# Editing a nanobody against a bacterial DUF1330 protein

The target is a bacterial protein containing a DUF1330 domain. Its site is a mostly helical surface, with a small contribution from a strand.

Target sequence: MRIAMSESATLVVTGTPNPNEMESIQGYLQGVMPLLLGAGGKLVKRLKVENVLHGTPSGMAMVMDFDSVEAITTMFASEQYTALIPMRDKGFSAMNILVTRNM

Starting nanobody sequence: EVQLVESGGGLVQPGRSLTLSCAASGFLDDDDFMGWYRQAPGKQRELVAAISDVTTGYADSVKGRFTISRDNAKNSIYLQMNSLRPEDTALYYCARFYIGIGGELYTVWGQGTQVTVSS

Computed backbone of the complex, before any changes:
Amino acid sequence: MRIAMSESATLVVTGTPNPNEMESIQGYLQGVMPLLLGAGGKLVKRLKVENVLHGTPSGMAMVMDFDSVEAITTMFASEQYTALIPMRDKGFSAMNILVTRNM
Amino acid sequence: EVQLVESGGGLVQPGRSLTLSCAASGFLDDDDFMGWYRQAPGKQRELVAAISDVTTGYADSVKGRFTISRDNAKNSIYLQMNSLRPEDTALYYCARFYIGIGGELYTVWGQGTQVTVSS
Repeated sequence: MRIAMSESATLVVTGTPNPNEMESIQGYLQGVMPLLLGAGGKLVKRLKVENVLHGTPSGMAMVMDFDSVEAITTMFASEQYTALIPMRDKGFSAMNILVTRNM
Repeated sequence: EVQLVESGGGLVQPGRSLTLSCAASGFLDDDDFMGWYRQAPGKQRELVAAISDVTTGYADSVKGRFTISRDNAKNSIYLQMNSLRPEDTALYYCARFYIGIGGELYTVWGQGTQVTVSS
């Protein structure tokens, strides 16, 4: 039986920033980045989407590694993160926040 | 060009306290965020604490013992370190993060200030 030990996890975020809402985009990033870093997140890549070859449009992606799934889910359930949701939803027309593990 | 100057490091006994300071030169945009990182010999640089006008974040290893604060009028951040332990021994760096026009994250580092916790 595979026991859920402190297996590392990767946060994958894709998002479509609304260029008319730059203040909300910047406010969300200012709010969320200290929380992600405090939860032990290590930035792997931050990417600008050049072209969408197929699928749902997206404008940016970010990949961060964490020590566990729980580190990610606890942070995203926190009151500090919940307070950022209005800025997130105003600044980004779409966002996927995916907690992943190696296959 | 932004420059970061840390101060307040030193040699202290376990259980004691220190306050680190980091002053940023010039006028700084309030939309950015800053933080403290540390690097012990043979280890990777790790976050200690980060602060913006919106949130603060702490590494688990320092929660309840360290407090980050910001004084926008002085363009400075501080790290109050209480209940220091030998494993807190490291070179402590101030960092400033900018969010560029295209959404890029840029980092500026200070030179570091040494904190040594030893009997």

The site includes the target's helical residues M22, Q26, L29, Q30, G31, M33, P34, L35, L37, G38, Q80 and L84, plus strand residue R46. Numbering runs sequentially along each chain and follows no antibody scheme. Every edit is in the binder, whose binding loops are CDR1, CDR2 and CDR3.

Nothing here is measured in a lab: a model predicts each structure, and its rating of the interface decides each outcome.

## Trial 1: D31->E and S52->T

Q: The binder's D31 in CDR1 makes a backbone hydrogen bond to target Q30, while S52 in CDR2 rests against Q30 and bonds to its backbone. What do D31->E and S52->T do together?

A: The pair scores far below the starting design and is dropped. The model cannot place the binder with confidence. Both edits add just one carbon, which may crowd the region around Q30, but their effects cannot be separated.

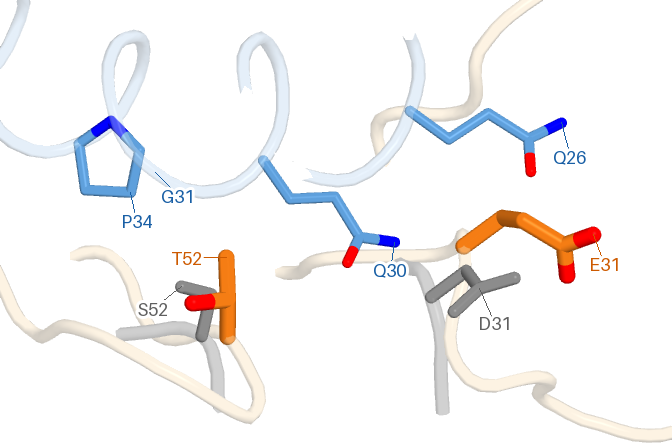
D31->E and S52->T near target Q26, Q30, G31 and P34, with old side chains gray, new ones orange and target residues blue. Dashes in these pictures mark polar contacts in a single prediction; the discussion ignores those that don't recur across predictions.

## Trial 2: G57->I

Q: G57 in CDR2 only grazes target P34 and G38. How does G57->I fare?

A: Predicted binding is much weaker, so glycine stays. No reliable binding arrangement emerges. Isoleucine branches right beside the backbone, and may not fit where the loop passes the target helix.

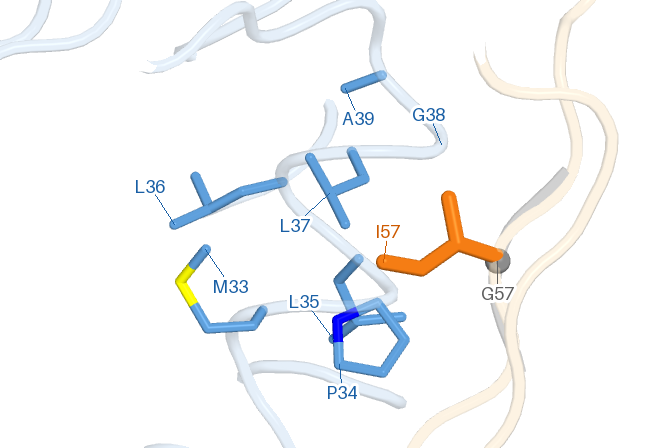
G57->I laid onto the earlier design's pose, beside target residues M33 through A39.

## Trial 3: G57->F

Q: What about G57->F, which puts a ring on the same glycine near target P34 and G38?

A: This is a predicted loss, and the start remains the best design so far. F57 lies against G38, and the binder's V54 and F97 gain contacts, but its T55 loses a hydrogen bond to target G31 and contact with L35. Since phenylalanine costs less than the smaller isoleucine, shape probably matters as well as size.

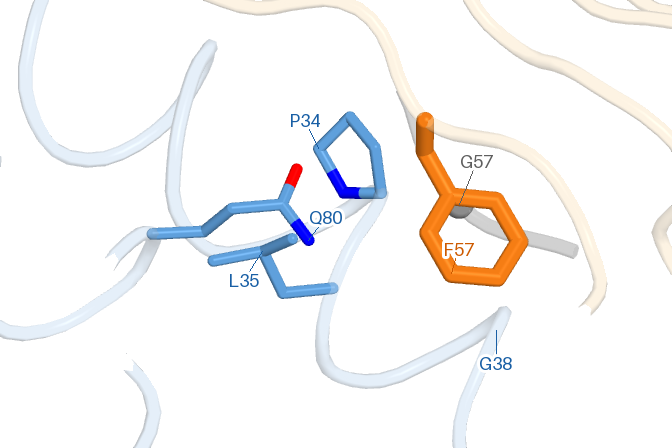
G57->F with target P34, L35, G38 and Q80.

## Trial 4: D32->Y

Q: D32 in CDR1 has only faint contact with target Q30. What follows from D32->Y?

A: The variant scores above the start and becomes the best design so far. Y32 makes a backbone hydrogen bond to Q30, while the binder's D31 and S52 lose theirs to that residue and V54 leaves target G31. In CDR2, T55 now reaches target Q80 and L84, and T56 forms a backbone hydrogen bond to Q80. The benefit may come from reseating the loops more than from the ring's own contacts.

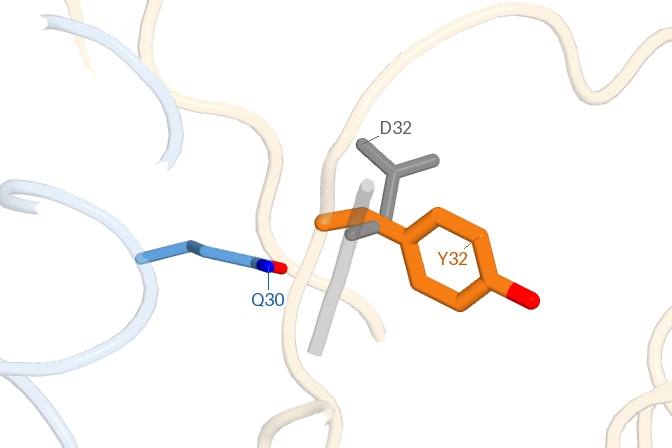
D32->Y beside target Q30.

## Trial 5: Y58->L

Q: Y58 in CDR2 brushes target G38. How does Y58->L compare?

A: Predicted binding is essentially unchanged, and the edit is not kept. L58 is just as marginal a contact, although the binder's I99 shows a backbone hydrogen bond to target Q26. Position 58 seems too peripheral for the choice between these side chains to matter.

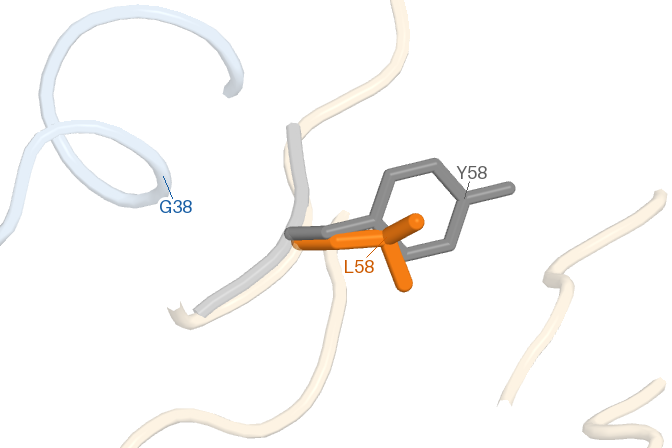
Y58->L beside target G38.

## Trial 6: I101->Y

Q: I101 in CDR3 just reaches target M22. What does I101->Y do?

A: It brings a predicted gain and is carried forward with Y32. Y101 settles against both M22 and Q26. The longer, flat side chain probably spans a gap that isoleucine leaves open, and aromatic rings pair well with methionine.

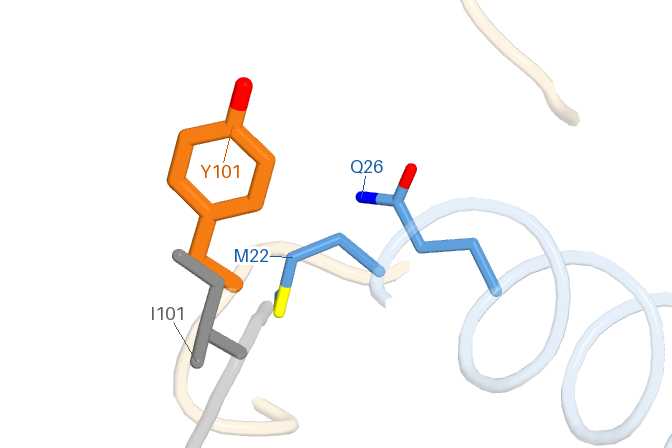
I101->Y with target M22 and Q26.

## Trial 7: T56->Y

Q: T56 in CDR2 holds target Q80 through a backbone hydrogen bond. What happens with T56->Y?

A: The predicted loss is large, and threonine stays. The binder's placement becomes uncertain. A backbone bond needs no particular side chain in principle, but a bulky ring may keep the loop from lying where that bond can form.

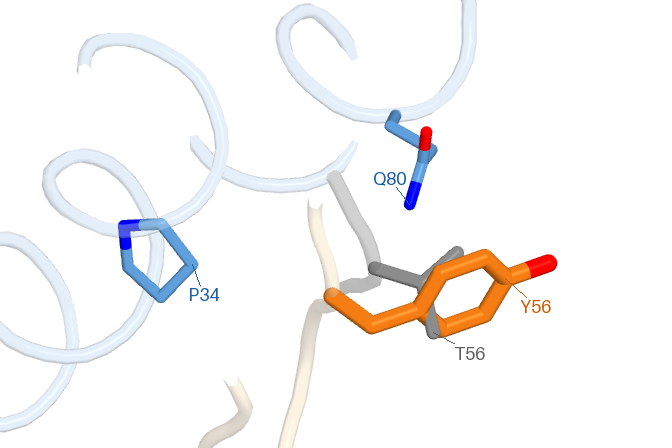
T56->Y with target P34 and Q80.

## Trial 8: F33->L

Q: F33 in CDR1 lies across target Q30, M33, P34 and L37. What is the effect of F33->L?

A: It scores far below the best design so far and is set aside. L33 retains only P34. The binder's S52 and V54 gain contacts around target Q30, but Y32 loses its bond there, T55 leaves target L84 and Y101 leaves target Q26. Leucine is hydrophobic too, so the ring's breadth is probably what suits this patch.

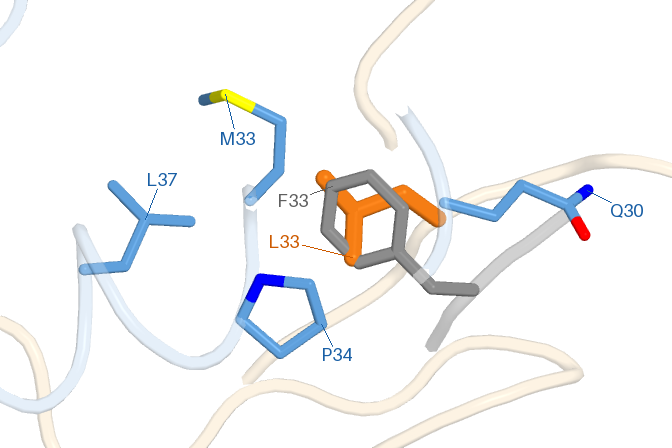
F33->L with target Q30, M33, P34 and L37.

## Trial 9: Y98->L and I99->L

Q: In CDR3, Y98 skims target Q26, while I99 makes a backbone hydrogen bond to Q26 and leans on target L29. How do Y98->L and I99->L fare?

A: Predicted binding is weaker, and neither edit is kept. L98 has no consistent target contact, and L99 keeps L29 but loses the bond. The binder's F33 also slips off target Q30 and P34, which suggests a wider shift that either edit could cause.

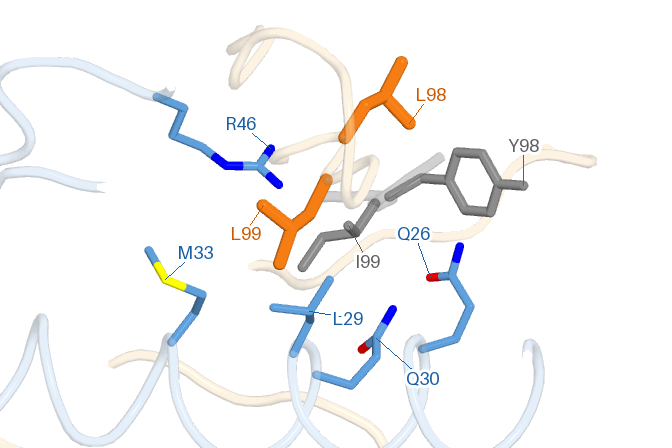
Y98->L and I99->L with target Q26, L29, Q30, M33 and R46.

## Trial 10: T56->L

Q: What if T56->L puts a nonpolar side chain at the CDR2 position whose backbone bonds to target Q80?

A: The result is a large predicted loss, so T56 remains. The bond survives, the binder's I99 gains target Q30, and its F33 loses target L37. These modest changes do not explain the size of the drop. With tyrosine also costly, the position may need threonine's small size or its hydroxyl.

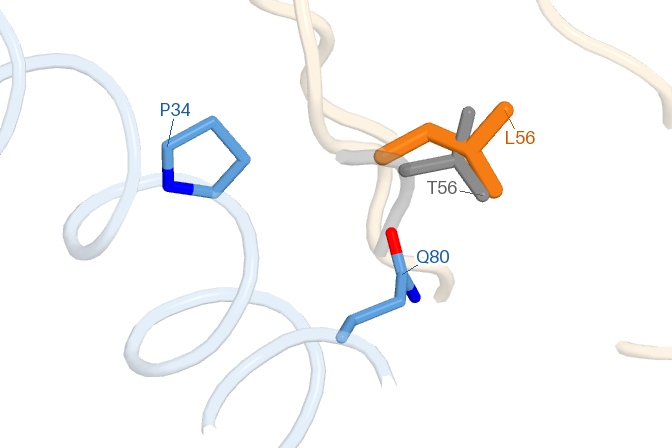
T56->L with target P34 and Q80.

## Trial 11: A50->G and G103->Q

Q: A50 in CDR2 sits against target P34, and G103 in CDR3 makes a backbone hydrogen bond to target R46. What comes of A50->G with G103->Q?

A: Together they score far below the best design so far, and both are discarded. The model finds no convincing fit. Removing alanine's methyl may leave a hollow over P34, or glutamine may disturb a loop shape that glycine allows. This trial cannot tell which matters.

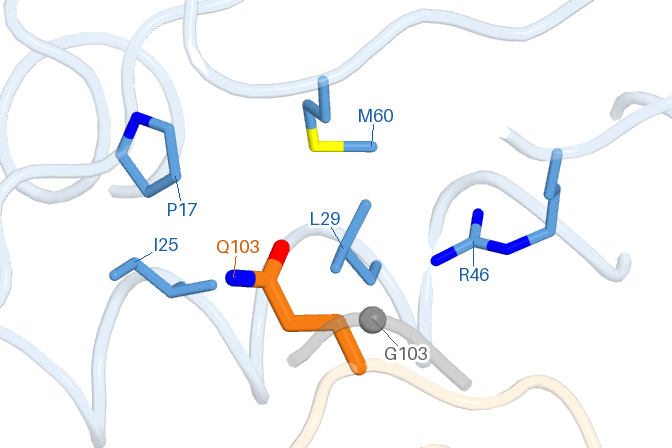
G103->Q with target P17, I25, L29, R46 and M60.

## Trial 12: Y32->K and I99->L

Q: The binder's Y32 and I99 make backbone hydrogen bonds to target Q30 and Q26 respectively, and I99 also touches L29. What do Y32->K and I99->L do?

A: Predicted binding is far weaker, and the pair is dropped. K32 has no stable hold on the target, L99 keeps only L29, and the binder's T56 loses its bond to target Q80. New contacts to Q30 from the binder's D31, S52 and V54 apparently do not compensate. Losing tyrosine may undo the seating seen in trial 4, but I99->L could contribute too.

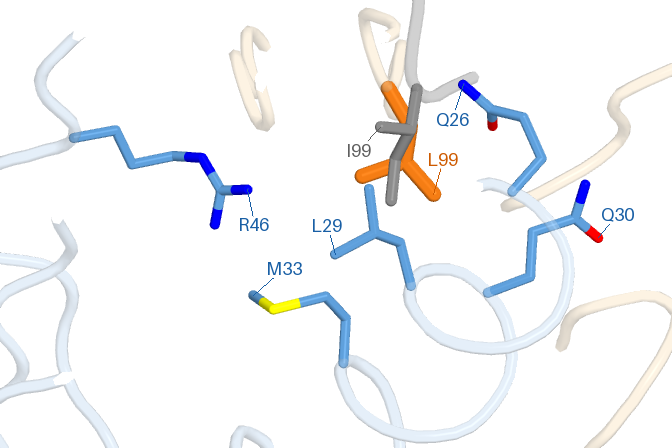
I99->L with target Q26, L29, Q30, M33 and R46.

## Trial 13: D31->L

Q: In the best design so far, D31 in CDR1 rests against target Q26. How does D31->L compare?

A: It scores below that design and is not kept. L31 makes only glancing contact with target Q30, and the neighboring Y32 loses its backbone bond to Q30. A small polar side chain probably suits this glutamine-lined spot better than a greasy one.

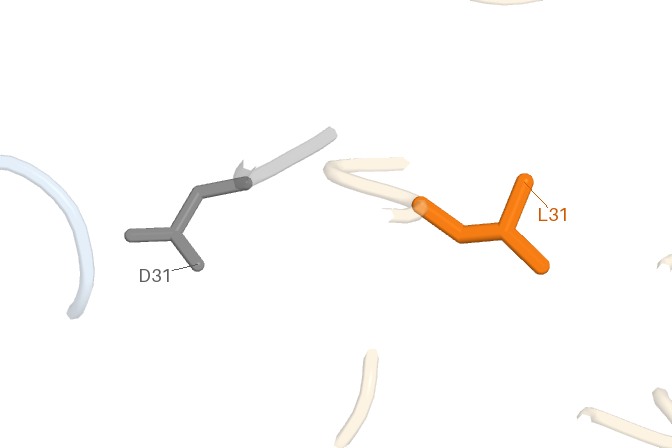
D31->L with the old binder laid onto the new pose, and no target residue near enough to draw.

## Trial 14: T55->L

Q: T55 in CDR2 hydrogen bonds to the backbone of target G31 and nestles among G31, L35, Q80 and L84. What does T55->L bring?

A: A large predicted loss follows, and T55 stays. The variant has no dependable docking position. Leucine might suit the nearby target leucines, but it lacks a hydroxyl for the bond and is probably too big for the niche.

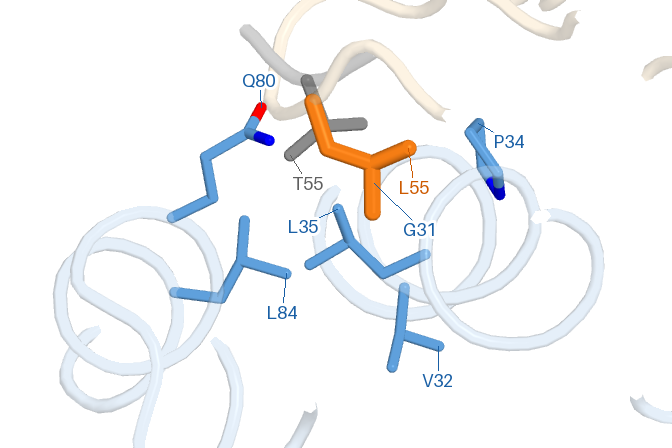
T55->L laid onto the earlier design's pose, among target G31, V32, P34, L35, Q80 and L84.

## Trial 15: Y101->F

Q: Y101 in CDR3 covers target M22 and Q26. What happens when Y101->F removes its hydroxyl?

A: Predicted binding is weaker, so tyrosine is retained. F101 touches the same residues, which leaves the difference unexplained by contacts. The hydroxyl may suit a partly exposed position beside polar Q26.

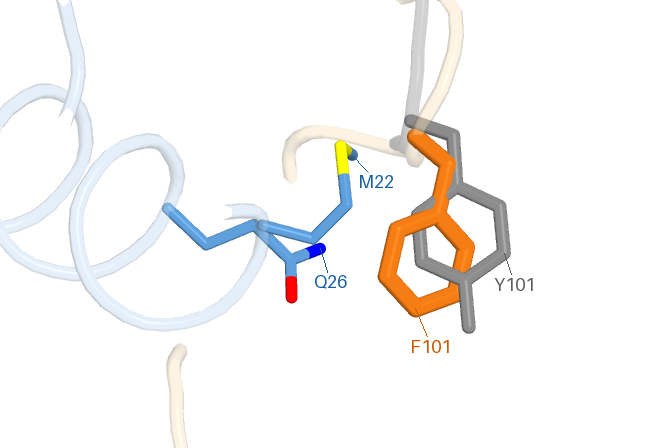
Y101->F with target M22 and Q26.

## Trial 16: D31->N and I99->F

Q: The binder's D31 lies against target Q26, while I99 bonds to Q26 through the backbone and touches target L29. How do D31->N and I99->F fare?

A: The pair scores above the best design so far, and both edits are kept. N31 still meets Q26, now without a charge. F99 preserves the bond and the L29 contact while extending to target Q30, M33 and R46. That wider coverage is a plausible reason for the predicted gain, though neither edit is tested alone.

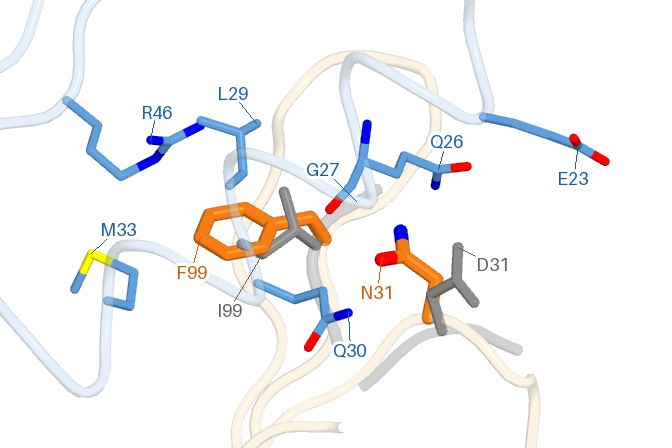
D31->N and I99->F with target residues including Q26, L29, Q30, M33 and R46.

## The final design

The overall best is the trial 16 design, carrying D31->N, D32->Y, I99->F and I101->Y. It scores far above the start, and its interface is predicted with confidence.

Final sequence: EVQLVESGGGLVQPGRSLTLSCAASGFLDDNYFMGWYRQAPGKQRELVAAISDVTTGYADSVKGRFTISRDNAKNSIYLQMNSLRPEDTALYYCARFYFGYGGELYTVWGQGTQVTVSS

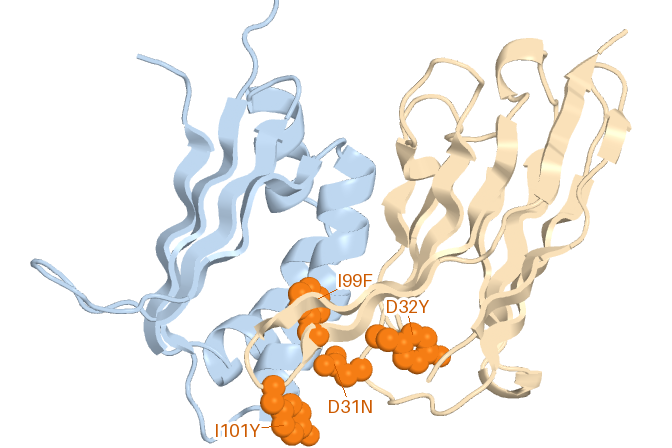
The whole final complex, with the target pale blue, the binder pale orange and side chains that differ from the start as orange spheres.

## What this target wants from a binder

The predictions favor aromatic side chains along the target's helical face: the binder's F33 over Q30, M33, P34 and L37, and Y101, hydroxyl included, against M22 and Q26. F99, reaching from target L29 to R46, is favored together with a small polar N31 beside target Q26. Tyrosine is also preferred at binder position 32, perhaps indirectly, since it is not among the final design's main contacts.

In CDR2, the predictions favor small residues: A50 against target P34, T55 bonding to the backbone of target G31, T56 beside target Q80, and glycine at 57. Framework L47 on target L37 and the backbone bond from CDR3's G103 to target R46 complete the interface.

The predictions argue against bulky side chains at binder positions 55 to 57, and against leucine at 31 or 33. The predicted losses involving S52->T, A50->G, G103->Q and I99->L come only from paired edits, so they are weaker warnings about any one position.